# Editing a nanobody against an archaeal leucine-responsive regulatory protein

Target, archaeal leucine-responsive regulatory protein (Lrp): MDEKDRDILNLLIDNSRISNTEIAKVLNVSEGTVRKRIKKMIDEGIIKRFTVETSDNTIDALILVKIDNKKYKEVLQRLRARYYEIYEFSGRIDVAIRIKTDSTDNLNRIVDQIREIEGVVDTDTLIRLQ

Starting nanobody (VHH): QVQLVESGGGLVQAGDSLRLSCAASGRISSDGRMAWFRQAPGKEREFVAAIRWSGDYPYYADSVRGRFTISKDNAKNTVNLRMNSLKSEDTAIYYCAAVQPPTGGEVTDPSLYDYWGQGTQVTVSS

Backbone model:
Amino acid sequence: MDEKDRDILNLLIDNSRISNTEIAKVLNVSEGTVRKRIKKMIDEGIIKRFTVETSDNTIDALILVKIDNKKYKEVLQRLRARYYEIYEFSGRIDVAIRIKTDSTDNLNRIVDQIREIEGVVDTDTLIRLQ
Amino acid sequence: QVQLVESGGGLVQAGDSLRLSCAASGRISSDGRMAWFRQAPGKEREFVAAIRWSGDYPYYADSVRGRFTISKDNAKNTVNLRMNSLKSEDTAIYYCAAVQPPTGGEVTDPSLYDYWGQGTQVTVSS
Repeated sequence: MDEKDRDILNLLIDNSRISNTEIAKVLNVSEGTVRKRIKKMIDEGIIKRFTVETSDNTIDALILVKIDNKKYKEVLQRLRARYYEIYEFSGRIDVAIRIKTDSTDNLNRIVDQIREIEGVVDTDTLIRLQ
Repeated sequence: QVQLVESGGGLVQAGDSLRLSCAASGRISSDGRMAWFRQAPGKEREFVAAIRWSGDYPYYADSVRGRFTISKDNAKNTVNLRMNSLKSEDTAIYYCAAVQPPTGGEVTDPSLYDYWGQGTQVTVSS
């Protein structure tokens, strides 16, 4: 990724609705160059997606999971199979699972299902405030 | 961009087996997932199975666990669904789906999948 690619990314981060023509004008390059570079960055996974941010009441939570050492691999495999966003840790917590949902009922259902997995010792749910 | 094309559907008798295949054009990230969903007439789309694009993390709906096997071939950019012991309840249009980097959700939620195929019909006569 070169300096032009980074400049394109910065303009898109600031305003993802900016046109290729306007990017080209700002960066003093052709619109065709901008289009090709953006397509390449999407194809290479540098640009993952275009999305919108809303002011809706989406819950963003981390479910912290402690796993019995004897069942660590089995439980981790089950969690990785079912949940998209999961992180391993080496401290007091073994795994964190990120959940974004629009209902506390759905969050509670997920926590209950994780707690029912044989080998899950404890969970703690952190809801992001800001 | 990812485009998905399913194949392998058809008419079979209860107890038979079928193998569905889904070919993806374009890159699937290592964090991504591919899945099969199905929809019977007049019903909502339901989850069948999912697999992580890196590693080997299959997940199955309870209704198919033990009968269906999801597998992938990263080199051919395909995911397959081997369906054994088919029942009339398995009759549906089967859709391949894919999602790139996850946004915090369950693999069973169809709203989280970015890319969908056109579907392939599976009909199981009793």

The site centers on target residues Gln77 to Glu85, where a helix runs through a loop into a strand. Nearby lie the Arg98 to Lys100 strand, a helix bearing Arg109 and Ile110, and Lys48 and Arg49. Numbering is sequential along each chain, not by an antibody scheme.

Structures and binding outcomes alike are computed in silico, not measured. Each design edits the baseline, the best binder so far, and is compared with it.

## Design 1: p.Arg52Met

Binder Arg52, in CDR2, lies near the like-charged target Arg80. The design ranks about level with the baseline, which stays. Methionine makes no steady target contact, and removing the apparent repulsion brings no predicted gain.

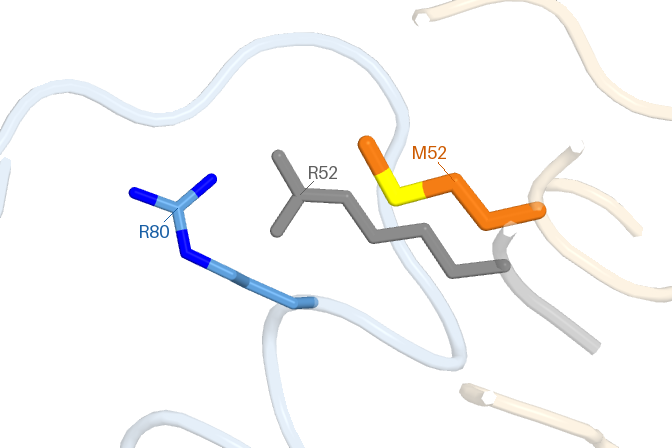
p.Arg52Met near target Arg80, with the old side chain gray, the new one orange and target residues blue. Throughout, dashed lines are the polar contacts of just the one model drawn; only those that persist from model to model count as bonds in the text.

## Design 2: p.Pro58Thr

Pro58, also in CDR2, only grazes target Ala81. This design ranks lower and has no reliable modelled pose. Contacts do not explain the loss, though proline may steady the neighboring binder residues Tyr57 and Tyr59.

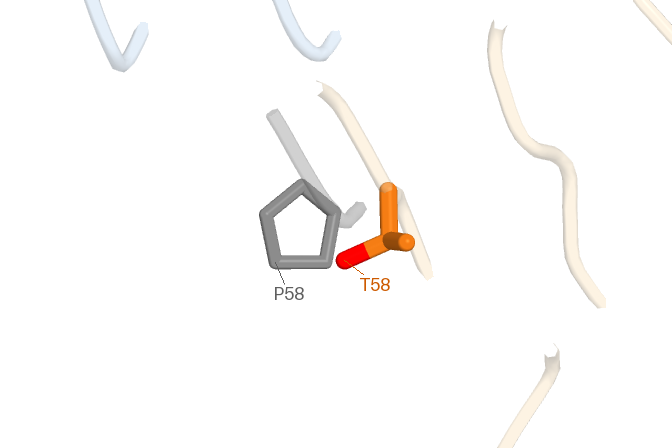
p.Pro58Thr, with no target residue close enough to draw.

## Design 3: p.Arg33Ile and p.Tyr59Trp

Arg33 in CDR1 hydrogen-bonds to the backbone of target Arg80, Ala81 and Tyr83 and rests against Tyr84. Tyr59 in CDR2 lies against target Ala81 and Arg82, hydrogen-bonding to the latter.

The pair underperforms by a wide margin in silico, leaving the pose uncertain. Isoleucine cannot supply arginine's hydrogen bonds, and tryptophan may be too bulky, but their effects cannot be separated.

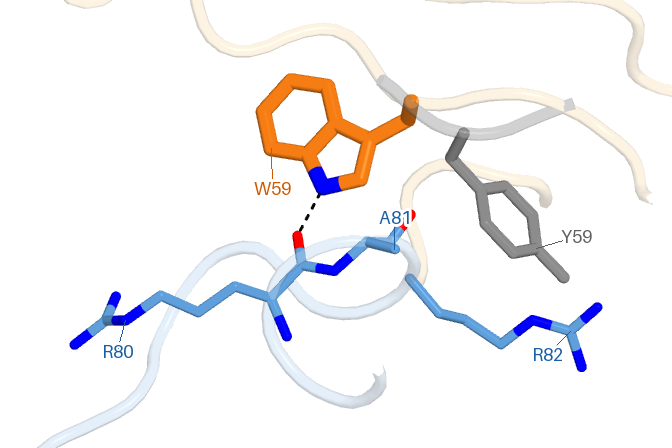
p.Tyr59Trp with target Arg80, Ala81 and Arg82.

## Design 4: p.Gly104Gln

The backbone of Gly104, in CDR3, hydrogen-bonds to target Glu85 and to the backbone of Lys100. With glutamine, the design ranks far lower and lacks a dependable pose. The loop may need glycine's small size or unusual backbone angles here.

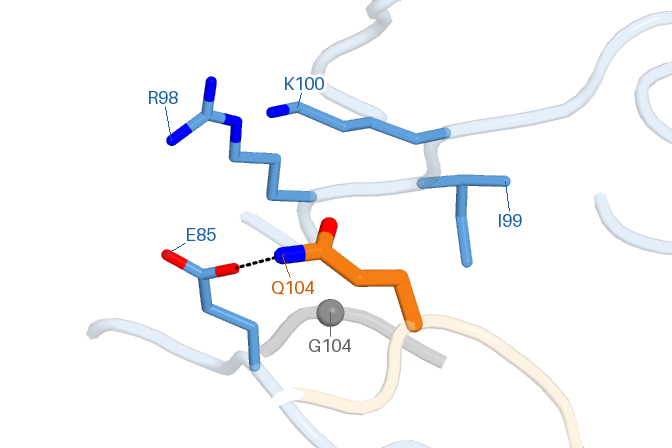
p.Gly104Gln with target Glu85, Arg98, Ile99 and Lys100.

## Design 5: p.Met34Ile and p.Thr103Ser

Met34 in CDR1 has no steady target contact, while Thr103 in CDR3 brushes target Glu85 and Lys100. Together the edits outperform the baseline in silico, and both are carried forward.

Ser103 settles against target Tyr84 and forms a backbone hydrogen bond to Glu85. Ile34 makes no steady contact, and binder Arg33 loses its bond to target Tyr83. Dropping threonine's methyl group may improve the loop's fit, but neither edit is tested alone.

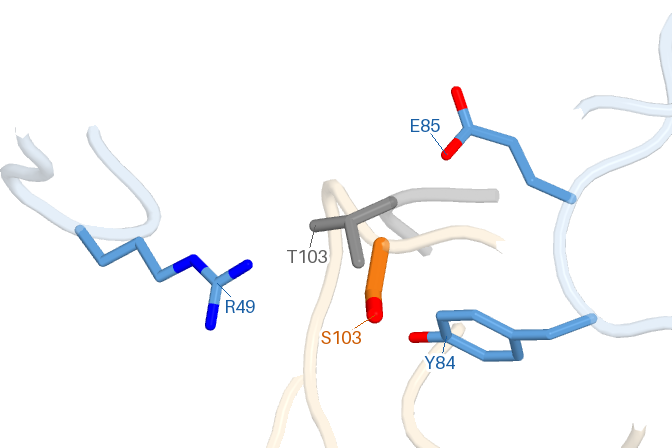
p.Thr103Ser with target Arg49, Tyr84 and Glu85.

## Design 6: p.Pro101Gly

In the baseline, CDR3 Pro101 touches target Tyr84 and makes a backbone hydrogen bond to Arg49. The glycine design ranks higher and becomes the baseline.

The backbone of Gly101 now bonds to target Tyr84, plausibly because glycine frees the loop to adjust. Binder Arg33 regains its bond to target Tyr83 but loses that to Ala81. Binder Asp114 gains packing against target Arg49, while binder Asp31 loses a backbone bond to Tyr84.

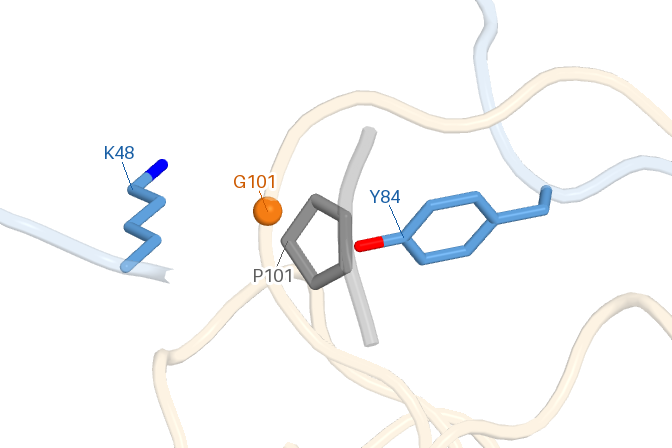
p.Pro101Gly with target Lys48 and Tyr84.

## Design 7: p.Glu106Thr

Glu106 in CDR3 forms salt bridges with target Arg82 and Arg109 and lies against Tyr83 and Ile110. Threonine ranks far lower, with no reliable pose. Short and neutral, it probably cannot reach or offset these positive charges.

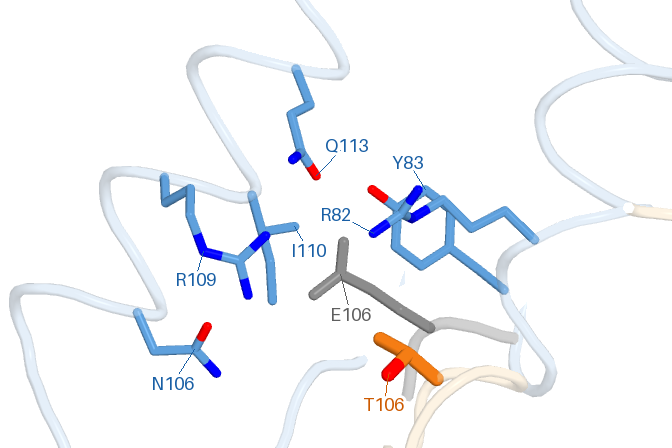
p.Glu106Thr with target Arg82, Tyr83, Asn106, Arg109, Ile110 and Gln113.

## Design 8: p.Asp114Arg

Asp114 in CDR3 contacts target Arg49 through packing and a salt bridge. The charge reversal underperforms heavily in silico.

Arg114 holds no steady contact, consistent with repulsion from target Arg49. Binder Ser103 and Gly105 also lose backbone bonds to target Glu85 and Arg98, respectively. New contacts, from binder Arg27 to target Ile42 and binder Asp31 to target Tyr84, evidently do not compensate.

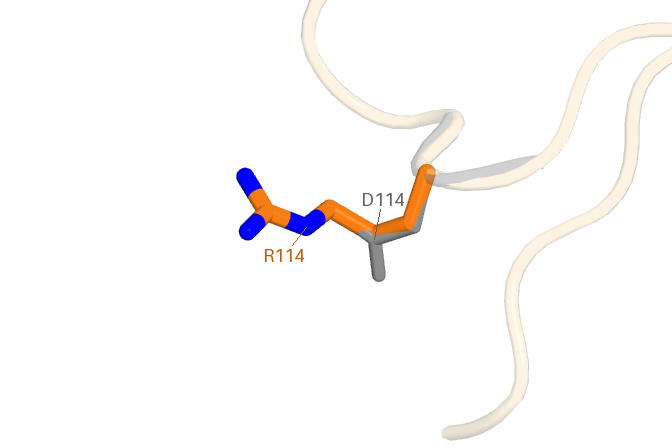
p.Asp114Arg, with the old binder laid onto the new pose and no target residue close enough to draw.

## Design 9: p.Tyr59Arg

Binder Tyr59 rests on target Ala81 and Arg82. Arginine here ranks far below the baseline, and the pose is uncertain. It removes an aromatic face and brings positive charge toward target Arg82, either of which could be costly.

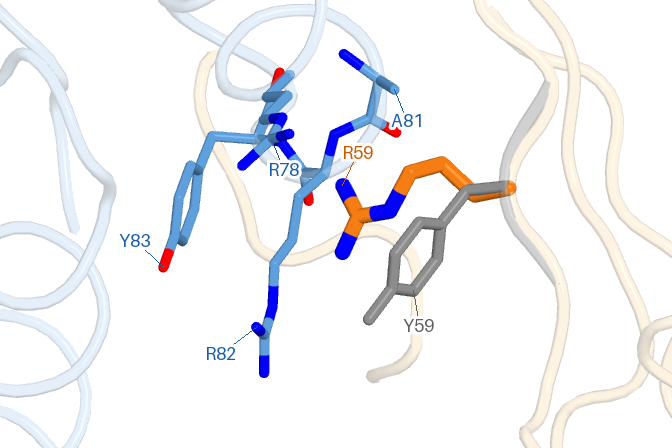
p.Tyr59Arg laid onto the earlier design's pose, with target Arg78, Ala81, Arg82 and Tyr83.

## Design 10: p.Gly104Thr

Binder Gly104 now lightly contacts target Glu85, Arg98, Ile99 and Lys100. The threonine design ranks far lower and yields no trustworthy pose. Since a short branched side chain fares as poorly as glutamine, the position may tolerate only glycine.

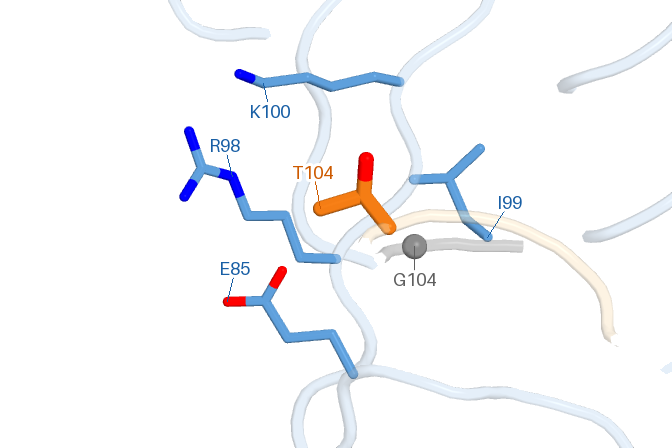
p.Gly104Thr with target Glu85, Arg98, Ile99 and Lys100.

## Design 11: p.Asp31Ile

Asp31 in CDR1 makes only glancing contact with target Tyr84. Isoleucine underperforms sharply in silico, without a dependable pose. So light a contact does not explain this; aspartate may help shape CDR1.

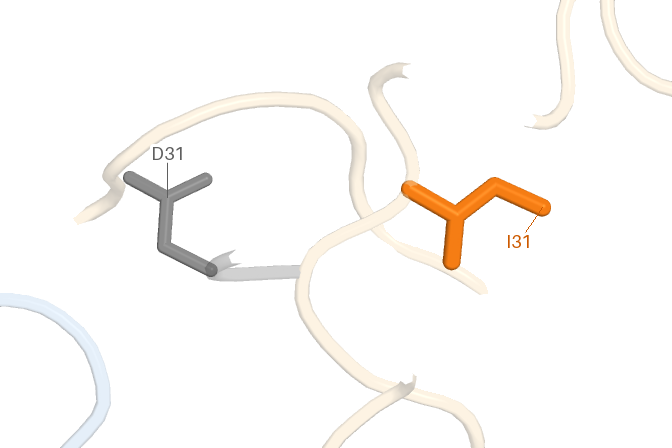
p.Asp31Ile laid onto the earlier design's pose, with no target residue close enough to draw.

## Design 12: p.Tyr59Gly and p.Gln100Arg

Binder Tyr59 covers target Ala81 and Arg82, and Gln100 in CDR3 grazes target Tyr84. The combination ranks far lower, with an uncertain pose. Every design lacking Tyr59 fares poorly, suggesting that its ring's fit matters, although the added arginine could also contribute here.

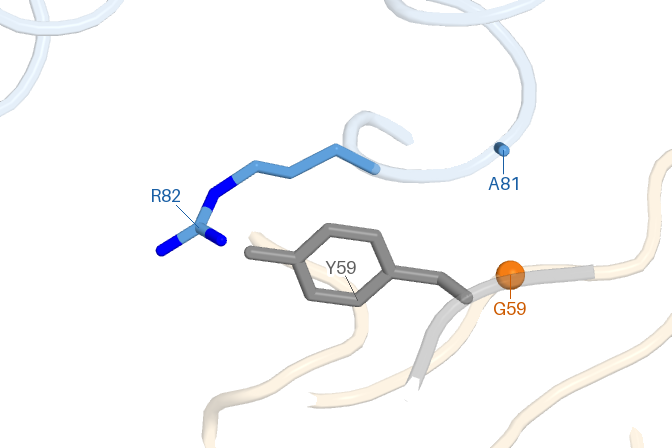
p.Tyr59Gly with target Ala81 and Arg82.

## Design 13: p.Gly32Ala

Gly32 in CDR1 just brushes target Tyr84. Alanine outperforms the baseline in silico and is carried forward.

Ala32 has no steady target contact itself. However, binder Arg33 recovers its bond to the target Ala81 backbone and binder Val107 gains contact with target Tyr83, while binder Asp114 loses its packing against target Arg49. The added methyl group may restrain CDR1 and position Arg33.

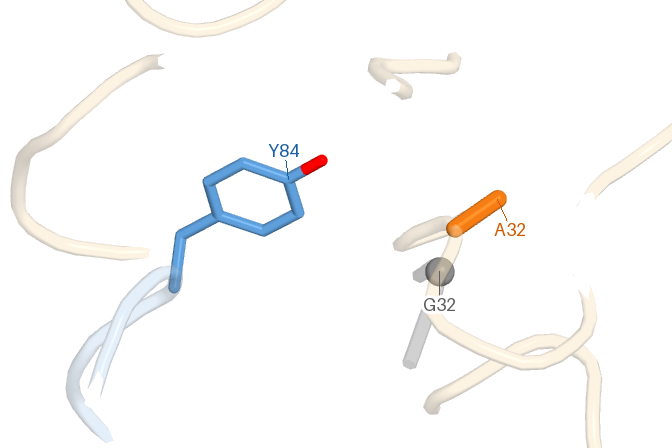
p.Gly32Ala near target Tyr84.

## Design 14: p.Gly105Pro

Gly105 in CDR3 forms backbone-to-backbone hydrogen bonds with target Tyr84 and Arg98. Proline ranks far lower, and no reliable pose emerges. It lacks an amide hydrogen and restricts the backbone, which probably disrupts this pairing.

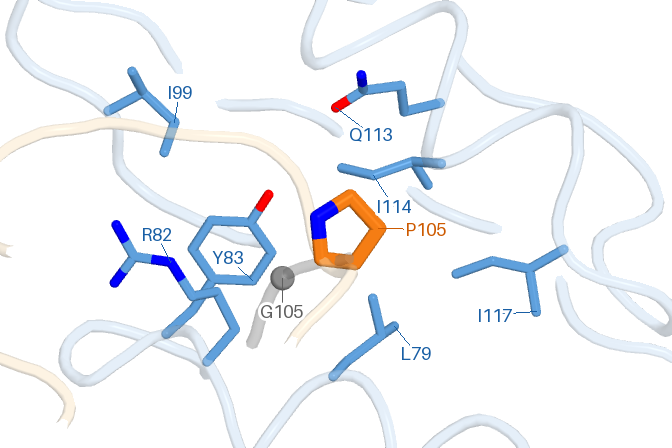
p.Gly105Pro with target Leu79, Arg82, Tyr83, Ile99, Gln113, Ile114 and Ile117.

## Design 15: p.Tyr57Phe and p.Leu112Phe

Tyr57 in CDR2 lies along target Gln77, Arg80 and Ala81, and Leu112 in CDR3 sits against target Tyr84. This pair underperforms by a large margin in silico.

Phe57 keeps the same contacts, but Phe112 holds none steadily. Binder Gly105 loses its bond to target Arg98 and binder Val107 its contact with target Tyr83, although binder Glu106 regains a salt bridge to target Arg82. The bulkier residue at 112 may displace CDR3, but a cost from losing the Tyr57 hydroxyl cannot be excluded.

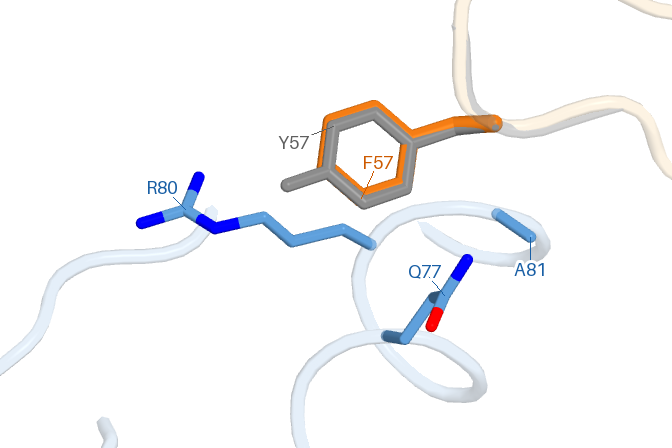
p.Tyr57Phe with target Gln77, Arg80 and Ala81, the old binder laid onto the new pose.

## The final design

Design 13 is the best overall, carrying p.Gly32Ala, p.Met34Ile, p.Pro101Gly and p.Thr103Ser. It ranks far higher than the starting nanobody, and its interface is predicted with confidence.

Final sequence: QVQLVESGGGLVQAGDSLRLSCAASGRISSDARIAWFRQAPGKEREFVAAIRWSGDYPYYADSVRGRFTISKDNAKNTVNLRMNSLKSEDTAIYYCAAVQGPSGGEVTDPSLYDYWGQGTQVTVSS

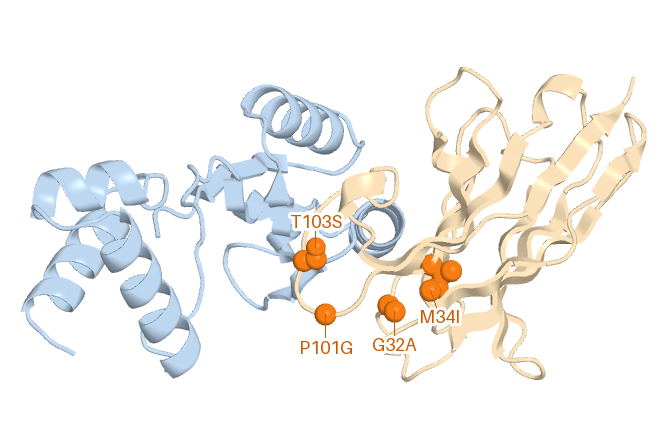
The final complex, with the target pale blue, the binder pale orange and side chains differing from the start as orange spheres.

## What this target wants from a binder

The predictions favor a CDR3 that pairs its backbone with target Arg82, Tyr84, Glu85 and Arg98. This calls for glycine at binder positions 101, 104 and 105, alongside Ser103 and Val107. A long acidic side chain at binder position 106 suits target Arg109. Aspartate is preferred to arginine at binder position 114, although its salt bridge is not among the final design's contacts.

In the modelled complex, binder Arg33 bonds to the target backbone at the helix end, with alanine favored beside it at 32. Binder Tyr57 and Tyr59 supply aromatic faces against that helix, while Val99 and Leu112 offer aliphatic surfaces to target Tyr84.

The predictions disfavor side chains at binder position 104, proline at 105, a short neutral residue at 106, and arginine at 59 or 114. They also favor retaining binder Asp31 and Pro58, despite how little these touch the target.